# Mutating a helical minibinder against a DUF4912 domain

The surface this binder covered was mostly a face of beta strands, together with the adjoining loops. It belonged to a DUF4912 domain-containing protein from an Elusimicrobiota bacterium, and the 78-residue minibinder lay across it with its first and third helices.

Target sequence: MGELTTGAVETGQEKLKSLETDSLVMLARNPASVFVFWQFNPHKAAAFRDGSYAPEIKIRLFYAEDKTPAGEAAFAWDSLKAYLKPPLEGRVYFAALYGVKPDGACEKLLDSNSVTLPVSSPLAAGSTYSSAEFMKKALP

Starting binder: SEEEKSKELLQEFAEALNEVMNKDIPYGSKEFMKEVQKIIKKYKKKLKKSPSEALFEMIADAYQEIMQEAYEALQAAQ

In silico complex, binder last:
């Protein structure tokens, strides 16, 4: 057994409890933009460091309604934070993060939560305020 | 698992923030800032020493910067 493979040499309790999650989180920033934040587990991080993936990741936005593409941008894998400008306010989006193989192939690594991008004029959202949401009466 | 529970809490945090962003509250207002800070304080306690703490703190820091920028922009428009 190779016991020298981890950074668990420090305080074992903190190291064992401090497991990094594999997460992609998307948040509304304003009606014109979203934040994306990501974290890789140690195995994925190692794959970026050893060149199994190119140093830039791709993040693609999708319209949640029909899962069609809404845009794409590239970032350094270790930036861990970026913002994107979805094309339409008031729509629901989700994102996916891709690693890029040396041959250019993209591999999906993470999926985000969905976000409803707010509208710049909330008072004008009456017609988009769905009657289905209004008709969905809260059951106790 | 600890990882799954912390991911769920992080998702709750993100959903709560996104919900505030979609409320009819003026961006950068005292009411908006109060709502965001309430959510950050609630989840800071829940995510302390969890596998998602680092990601939570990065999100919280980003939102505090946005809050400060929005507040300053509102003051400059007065």
């Amino acid at each position: 057994m190779g016991e020298l493979t981890t950074g668990a040499v420090e305080t074992g309790q903190e190291k064992l409890k401090s497991l990094e999650t594999d997460s992609l989180v998307m948040l509304a920033r304003n009606p014109a933009s979203v934040f994306v934040f990501w974290q890789f587990n140690p195995h994925k991080a190692a794959a970026f460091r050893d060149g199994s993936y190119a140093p830039e990741i791709k993040i693609r936005l999708f319209y949640a309604e029909d899962k069609t593409p809404a845009g794409e941008a590239a970032f350094a894998w270790d930036s861990l934070k970026a913002y994107l400008k979805p094309p339409l306010e008031g729509r629901v989006y989700f994102a996916a993060l891709y690693g890029v193989k040396p041959d250019g192939a993209c591999e999906k690594l993470l999926d985000s939560n969905s976000v409803t991008l707010p509208v710049s004029s909330p008072l004008a959202a009456g017609s988009t305020y769905s009657s289905a949401e209004f008709m969905k009466k809260a059951l106790p | 698992s600890e990882e799954e529970k912390s991911k769920e809490l992080l998702q709750e945090f993100a959903e709560a923030l996104n919900e505030v962003m979609n409320k009819d509250i003026p961006y950068g207002s005292k009411e908006f800032m109060k709502e965001v800070q309430k959510i950050i304080k609630k989840y800071k306690k829940k995510l302390k020493k969890s596998p998602s703490e680092a990601l939570f703190e990065m999100i919280a820091d980003a939102y505090q910067e946005i809050m400060q920028e929005a507040y300053e922009a509102l003051q400059a428009a007065q």

All the structures and binding effects here came from computation, with nothing measured. Each round mutated the current lead, meaning the best design up to that point. Residues are the binder's unless marked as the target's.

Round 1. A14G removed a helix 1 methyl group that rested on target L27. The target was predicted to be bound far worse than by the starting design. Glycine only grazed target L27, although M21 picked up target P118. Besides offering less nonpolar surface, glycine favors helices much less than alanine does, so it may have loosened this binding helix.

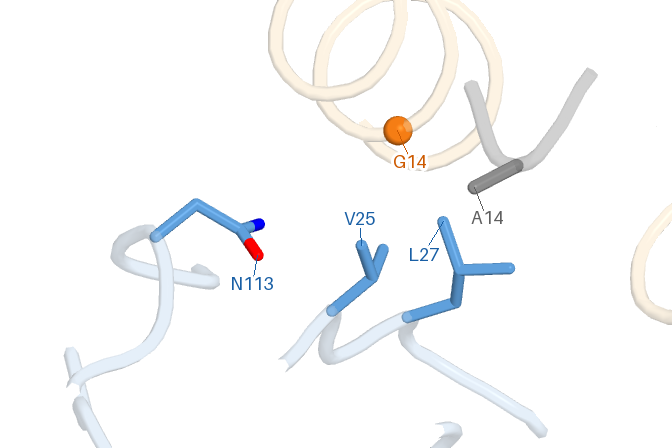
A14G near target V25, L27 and N113, with the old side chain gray, the new one orange and target residues blue. Here and below, any dashes link polar atoms that lie close in one sampled model; the text counts only contacts that most of the models share.

Round 2. P51T replaced a loop proline that brushed target L19, E20, T21 and Q39. The variant probably bound about as strongly as the current lead. The binder shifted, and threonine lay against target E20 and T21 while its backbone hydrogen-bonded to target Q39. These added contacts apparently offered little net benefit.

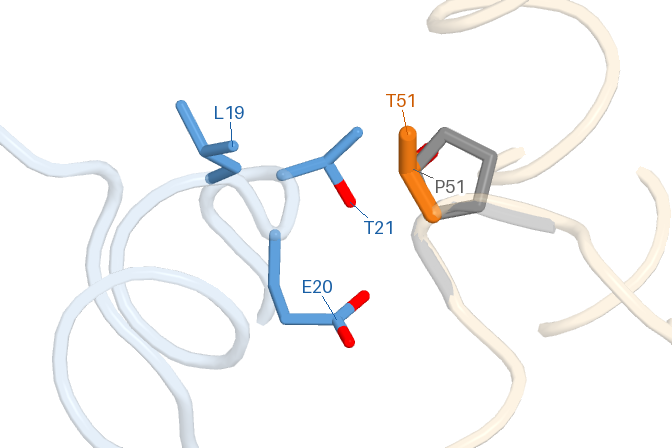
P51T beside target L19, E20 and T21, with the old binder overlaid on the new pose.

Round 3. E2D, P51N and I59F came together. E2 had no lasting contact, P51 skimmed the target, and I59 in helix 3 sat on target V25, L27 and F37. What came out was a steep decline in predicted binding. No reliable bound arrangement emerged. A bulky ring crowding that hydrophobic patch was a plausible cause, but I59F was never tested alone.

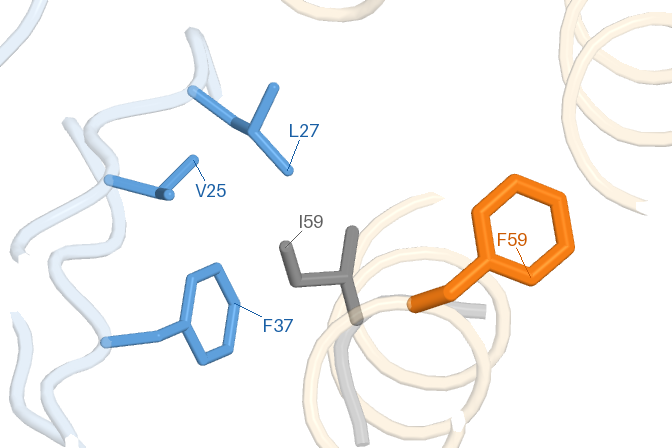
I59F with target V25, L27 and F37.

Round 4. L74A trimmed a helix 3 leucine that had no stable hold on the target. With it in place, the binder roughly matched the current lead in predicted binding. Alanine made no contact either. A14 and I59 both slipped off target L27, suggesting that those particular contacts could be spared.

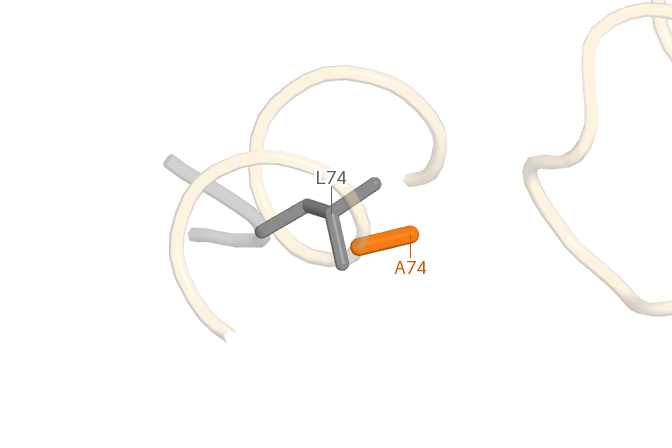
L74A, with no target residue near enough to draw.

Round 5. Y27Q changed a loop tyrosine that hydrogen-bonded to the backbone of target R29. The target was expected to be bound better than by the current lead. Glutamine bonded to the same backbone in a shifted pose, so the residue's contacts did not explain the gain. Y27Q was carried forward.

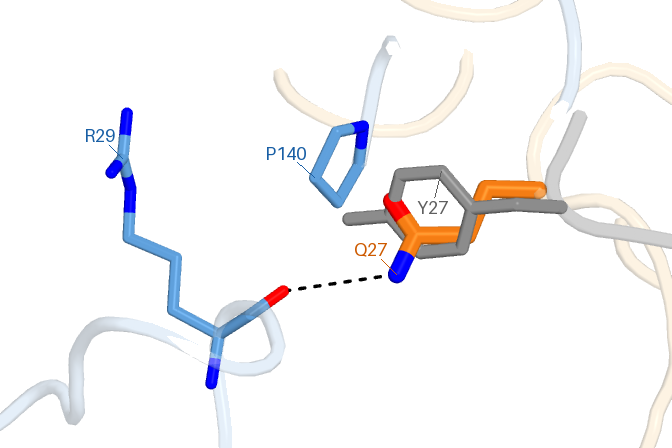
Y27Q near target R29 and P140, with the old binder overlaid on the new pose.

Round 6. P51K, L55R and Y63R introduced three positive charges. P51's backbone had bonded to target Q39, and L55 had covered target S23, F37, W38 and Q39. Y63 had lain on target L27 and F35 while bonding to the target A28 backbone. The variant probably bound far less strongly. In an altered pose, K51 barely reached target L19, while the arginines bonded to target Q39 and A28 but left the aromatic rings. Hydrogen bonds seemingly could not replace hydrophobic packing, though the blame could not be divided.

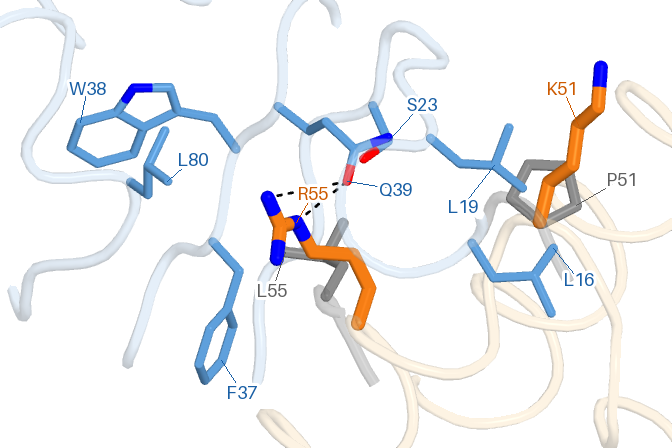
L55R and P51K among target L16, L19, S23, F37, W38, Q39 and L80.

Round 7. L74I swapped the non-contacting leucine for its beta-branched isomer. The result was no real shift in computed binding. Isoleucine also failed to engage the target, as would fit a position outside the interface.

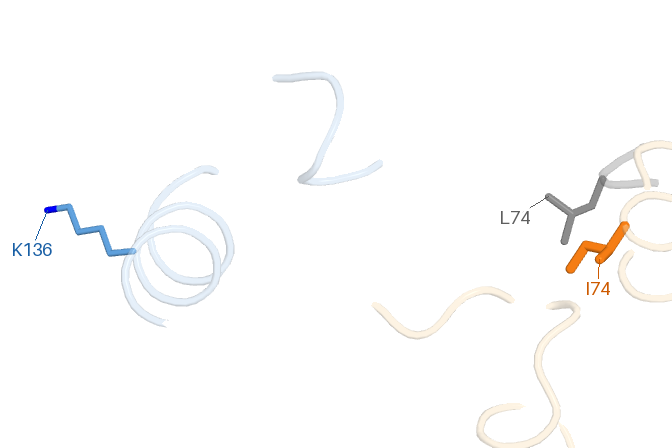
L74I with target K136.

Round 8. L17M, D24E and L74F changed a helix 1 leucine touching target L27 and two residues without steady contacts. With these in place, the modelled binder about equalled the current lead. Methionine, also flexible and nonpolar, stayed on target L27, and the other two remained unengaged. Q27 lost its bond to target R29, which suggested that bond was not essential.

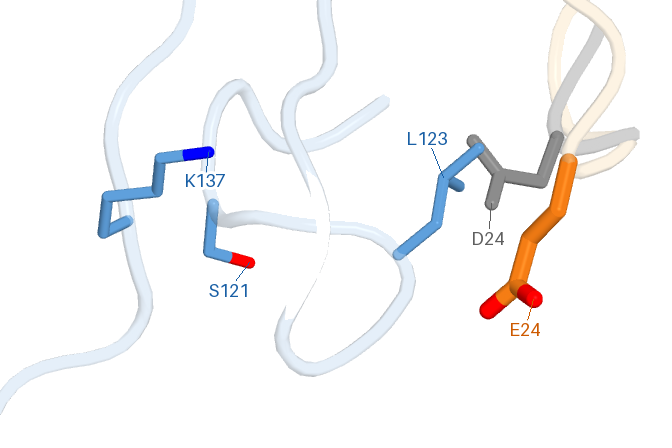
D24E near target S121, L123 and K137.

Round 9. N18V removed a helix 1 amide that bonded to the backbone of target M26 and A28 and touched target L27 and V115. The target was predicted to be bound worse than by the current lead. Valine met target P118 as the binder moved, and L10, A14 and L17 lost their packing on target V25 and L27, despite new contacts from Q11, F13 and M21. Valine's side chain cannot hydrogen-bond, so the change probably removed an anchor that positioned the helix.

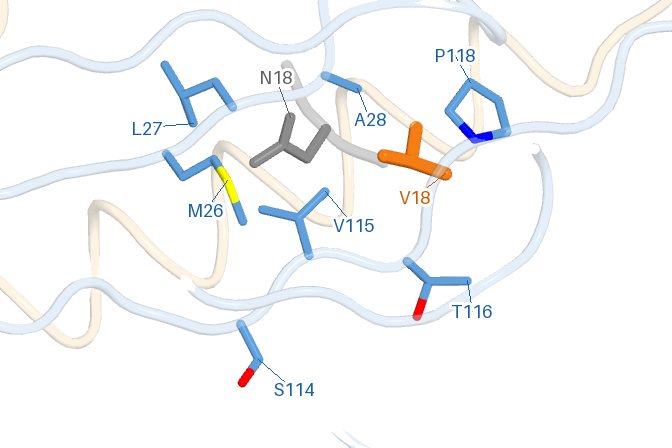
N18V with target M26, L27, A28, V115, T116 and P118.

Round 10. A54H enlarged a helix 3 residue that had no consistent target contact. The variant probably bound about as strongly as the current lead. Histidine just brushed target L19, Q39 and L80, so there seemed to be room for a ring but little for it to grip.

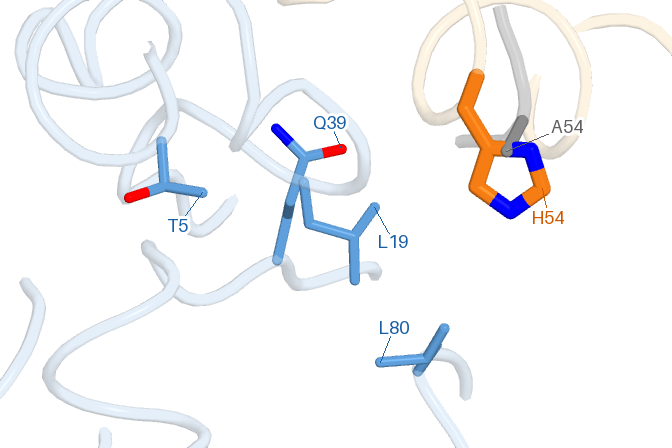
A54H near target T5, L19, Q39 and L80.

Round 11. A14L, Q27R and I59Q altered the alanine on target L27, the glutamine bonded to target R29, and the isoleucine on target V25, L27 and F37. They brought a large drop in predicted binding. The pose changed, with L14 on target V25 and N113, R27 on target P118, and Q59 on target V25 and F37. K7, L10 and N18 also lost contacts. Extra bulk at 14 or a polar amide on the hydrophobic patch could each have contributed.

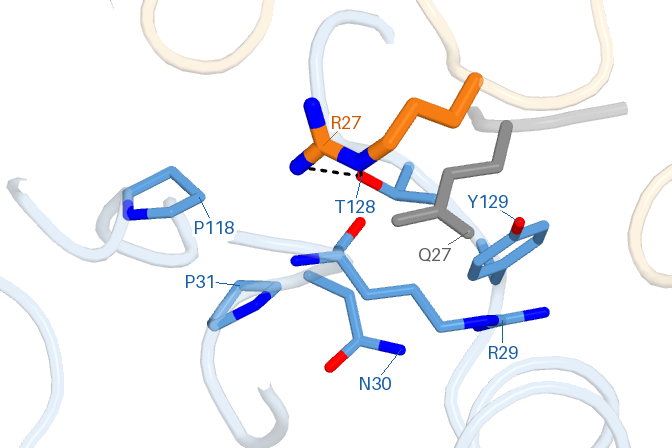
Q27R near target R29, N30, P31 and P118, with the old binder overlaid on the new pose.

Round 12. E4Q neutralized a helix 1 glutamate with no regular partner on the target. With it in place, the binder was expected to perform much like the current lead. Glutamine found no partner either, so this charge appeared unimportant.

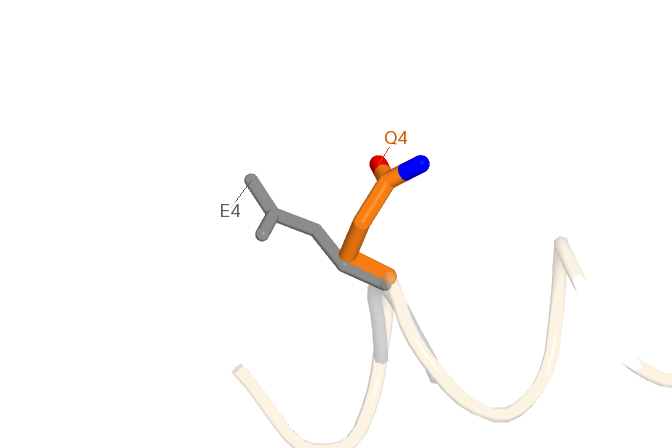
E4Q, with the old binder overlaid on the new pose and no target residue near enough to draw.

Round 13. P51E replaced the proline whose backbone bonded to target Q39. The target was predicted to be bound about as well as by the current lead. Glutamate kept that bond and leaned on target L19 and E20. A backbone bond needs no particular side chain, which may explain why both threonine and glutamate were tolerated.

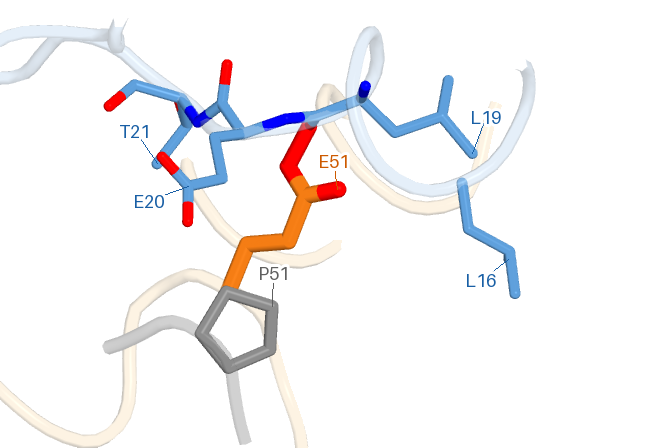
P51E beside target L16, L19, E20 and T21.

Round 14. N18K, L55F and A77D changed the asparagine bonded to target M26 and A28, the leucine covering target S23, F37, W38 and Q39, and a non-contacting alanine. The variant probably bound far more weakly. The binder moved, and K18 touched target V25 and bonded to the target D111 backbone. F55 met target F37 and L80, D77 stayed free, and N22 lost its bond to target T116. Losing N18's anchoring would fit round 9, though L55F may have added to the damage.

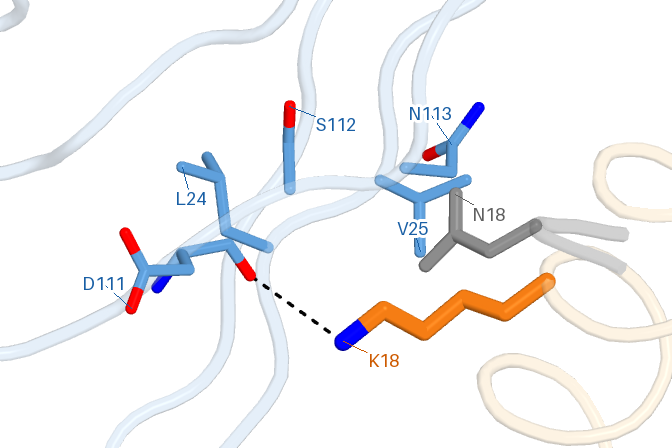
N18K near target V25, D111 and N113, with the old binder overlaid on the new pose.

Round 15. L17I, N22L and I66A came together. L17 had touched target L27, N22 had bonded to the target T116 backbone and contacted target P118, and I66 in helix 3 had rested on target F35. The outcome was an improvement in predicted binding. I17 stayed on target L27, L22 lay against target T116, and A66 met target Y83 while its backbone bonded to target R29. In the shifted pose, E3 gained target L19 and E20, while L10, A14 and N18 came off target V25 and L27. The smaller alanine may have let helix 3 settle closer, but no single mutation could be credited. All three were carried forward.

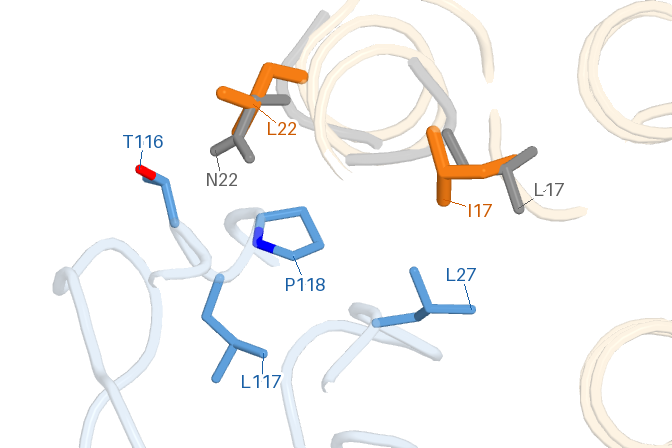
N22L and L17I with target L27, T116, L117 and P118.

Round 16. I17L, M21Q and M58R changed the isoleucine on target L27 and two methionines. M21 had covered target A28, R29 and P118, and M58 had covered target G12, L16 and F37. With these in place, the binder underperformed the current lead in predicted binding. L17 kept target L27, Q21 held only target A28, with a bond to its backbone, and R58 made just glancing contacts. E3 lost its grip on target L19 and E20. Giving up two nonpolar side chains was a likely cost.

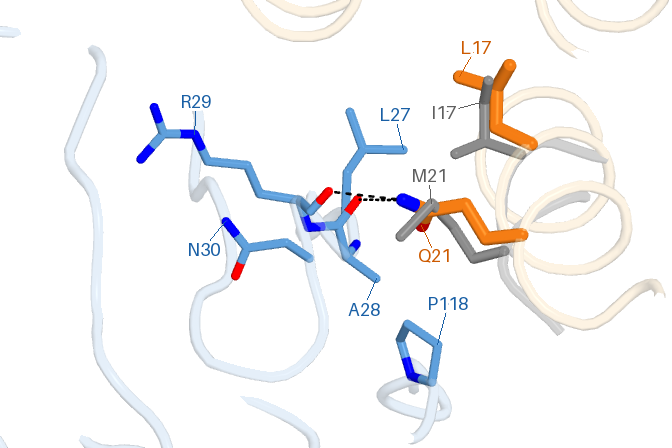
M21Q and I17L with target L27, A28, R29, N30 and P118.

Round 17. N18M, M58F and A66I came as a set. N18 now touched target V115 and bonded to the target T116 backbone, M58 lay on target G12, L16 and F37, and A66 engaged target R29 and Y83. The target was predicted to be bound far worse than by the current lead. M18 kept the packing without the bond, F58 spread toward target L80 and K81, and I66 touched target R29 and F35 without the backbone bond. E3 again let go. Lost hydrogen bonds and added bulk were both plausible causes.

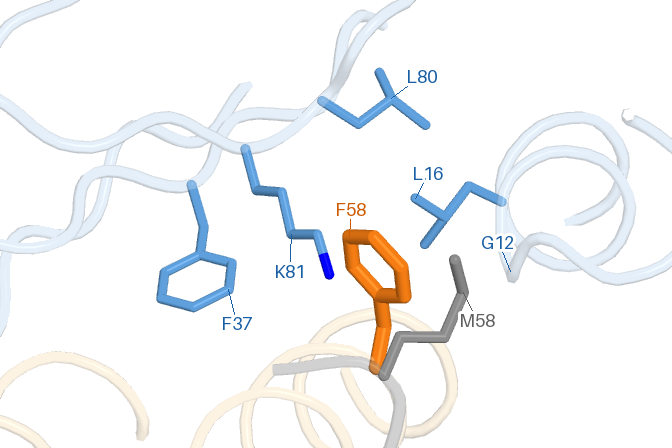
M58F among target G12, L16, F37, L80 and K81.

The best design overall came from round 15. It carried L17I, N22L, Y27Q and I66A, and was predicted, with a confidently modelled interface, to bind far better than the start.

Final binder: SEEEKSKELLQEFAEAINEVMLKDIPQGSKEFMKEVQKIIKKYKKKLKKSPSEALFEMIADAYQEAMQEAYEALQAAQ

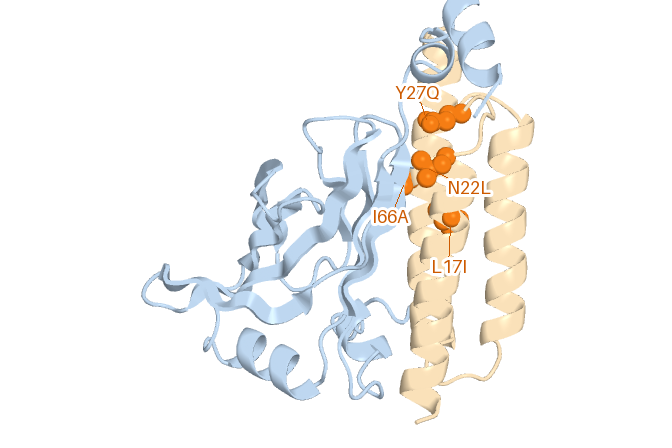
The final complex, with the target pale blue, the binder pale orange and the mutated side chains as orange spheres.

The predictions favored a hydrophobic center over target V25, L27, F35 and F37, supplied by F13, I17, L55, I59, A62 and Y63. M21 and M58 extended it toward target P118 and L16. Around it, E3 and K7 hydrogen-bonded to the target's E20 to S23 stretch, N18 held the target T116 backbone, and E69 formed a salt bridge with target R29.

For this target, the models favored asparagine at 18, alanine at 14 and glutamine over tyrosine at 27. They also favored isoleucine at 17, leucine at 22 and a small residue at 66, though only as a set. Positions 4, 24, 51, 54 and 74 tolerated some change without benefit. The predictions argued against glycine at 14 and against replacing N18. On the weaker evidence of combined mutations, they also disfavored arginine or glutamine at 21, 55, 58, 59 or 63 where tried, and phenylalanine at 55, 58 or 59.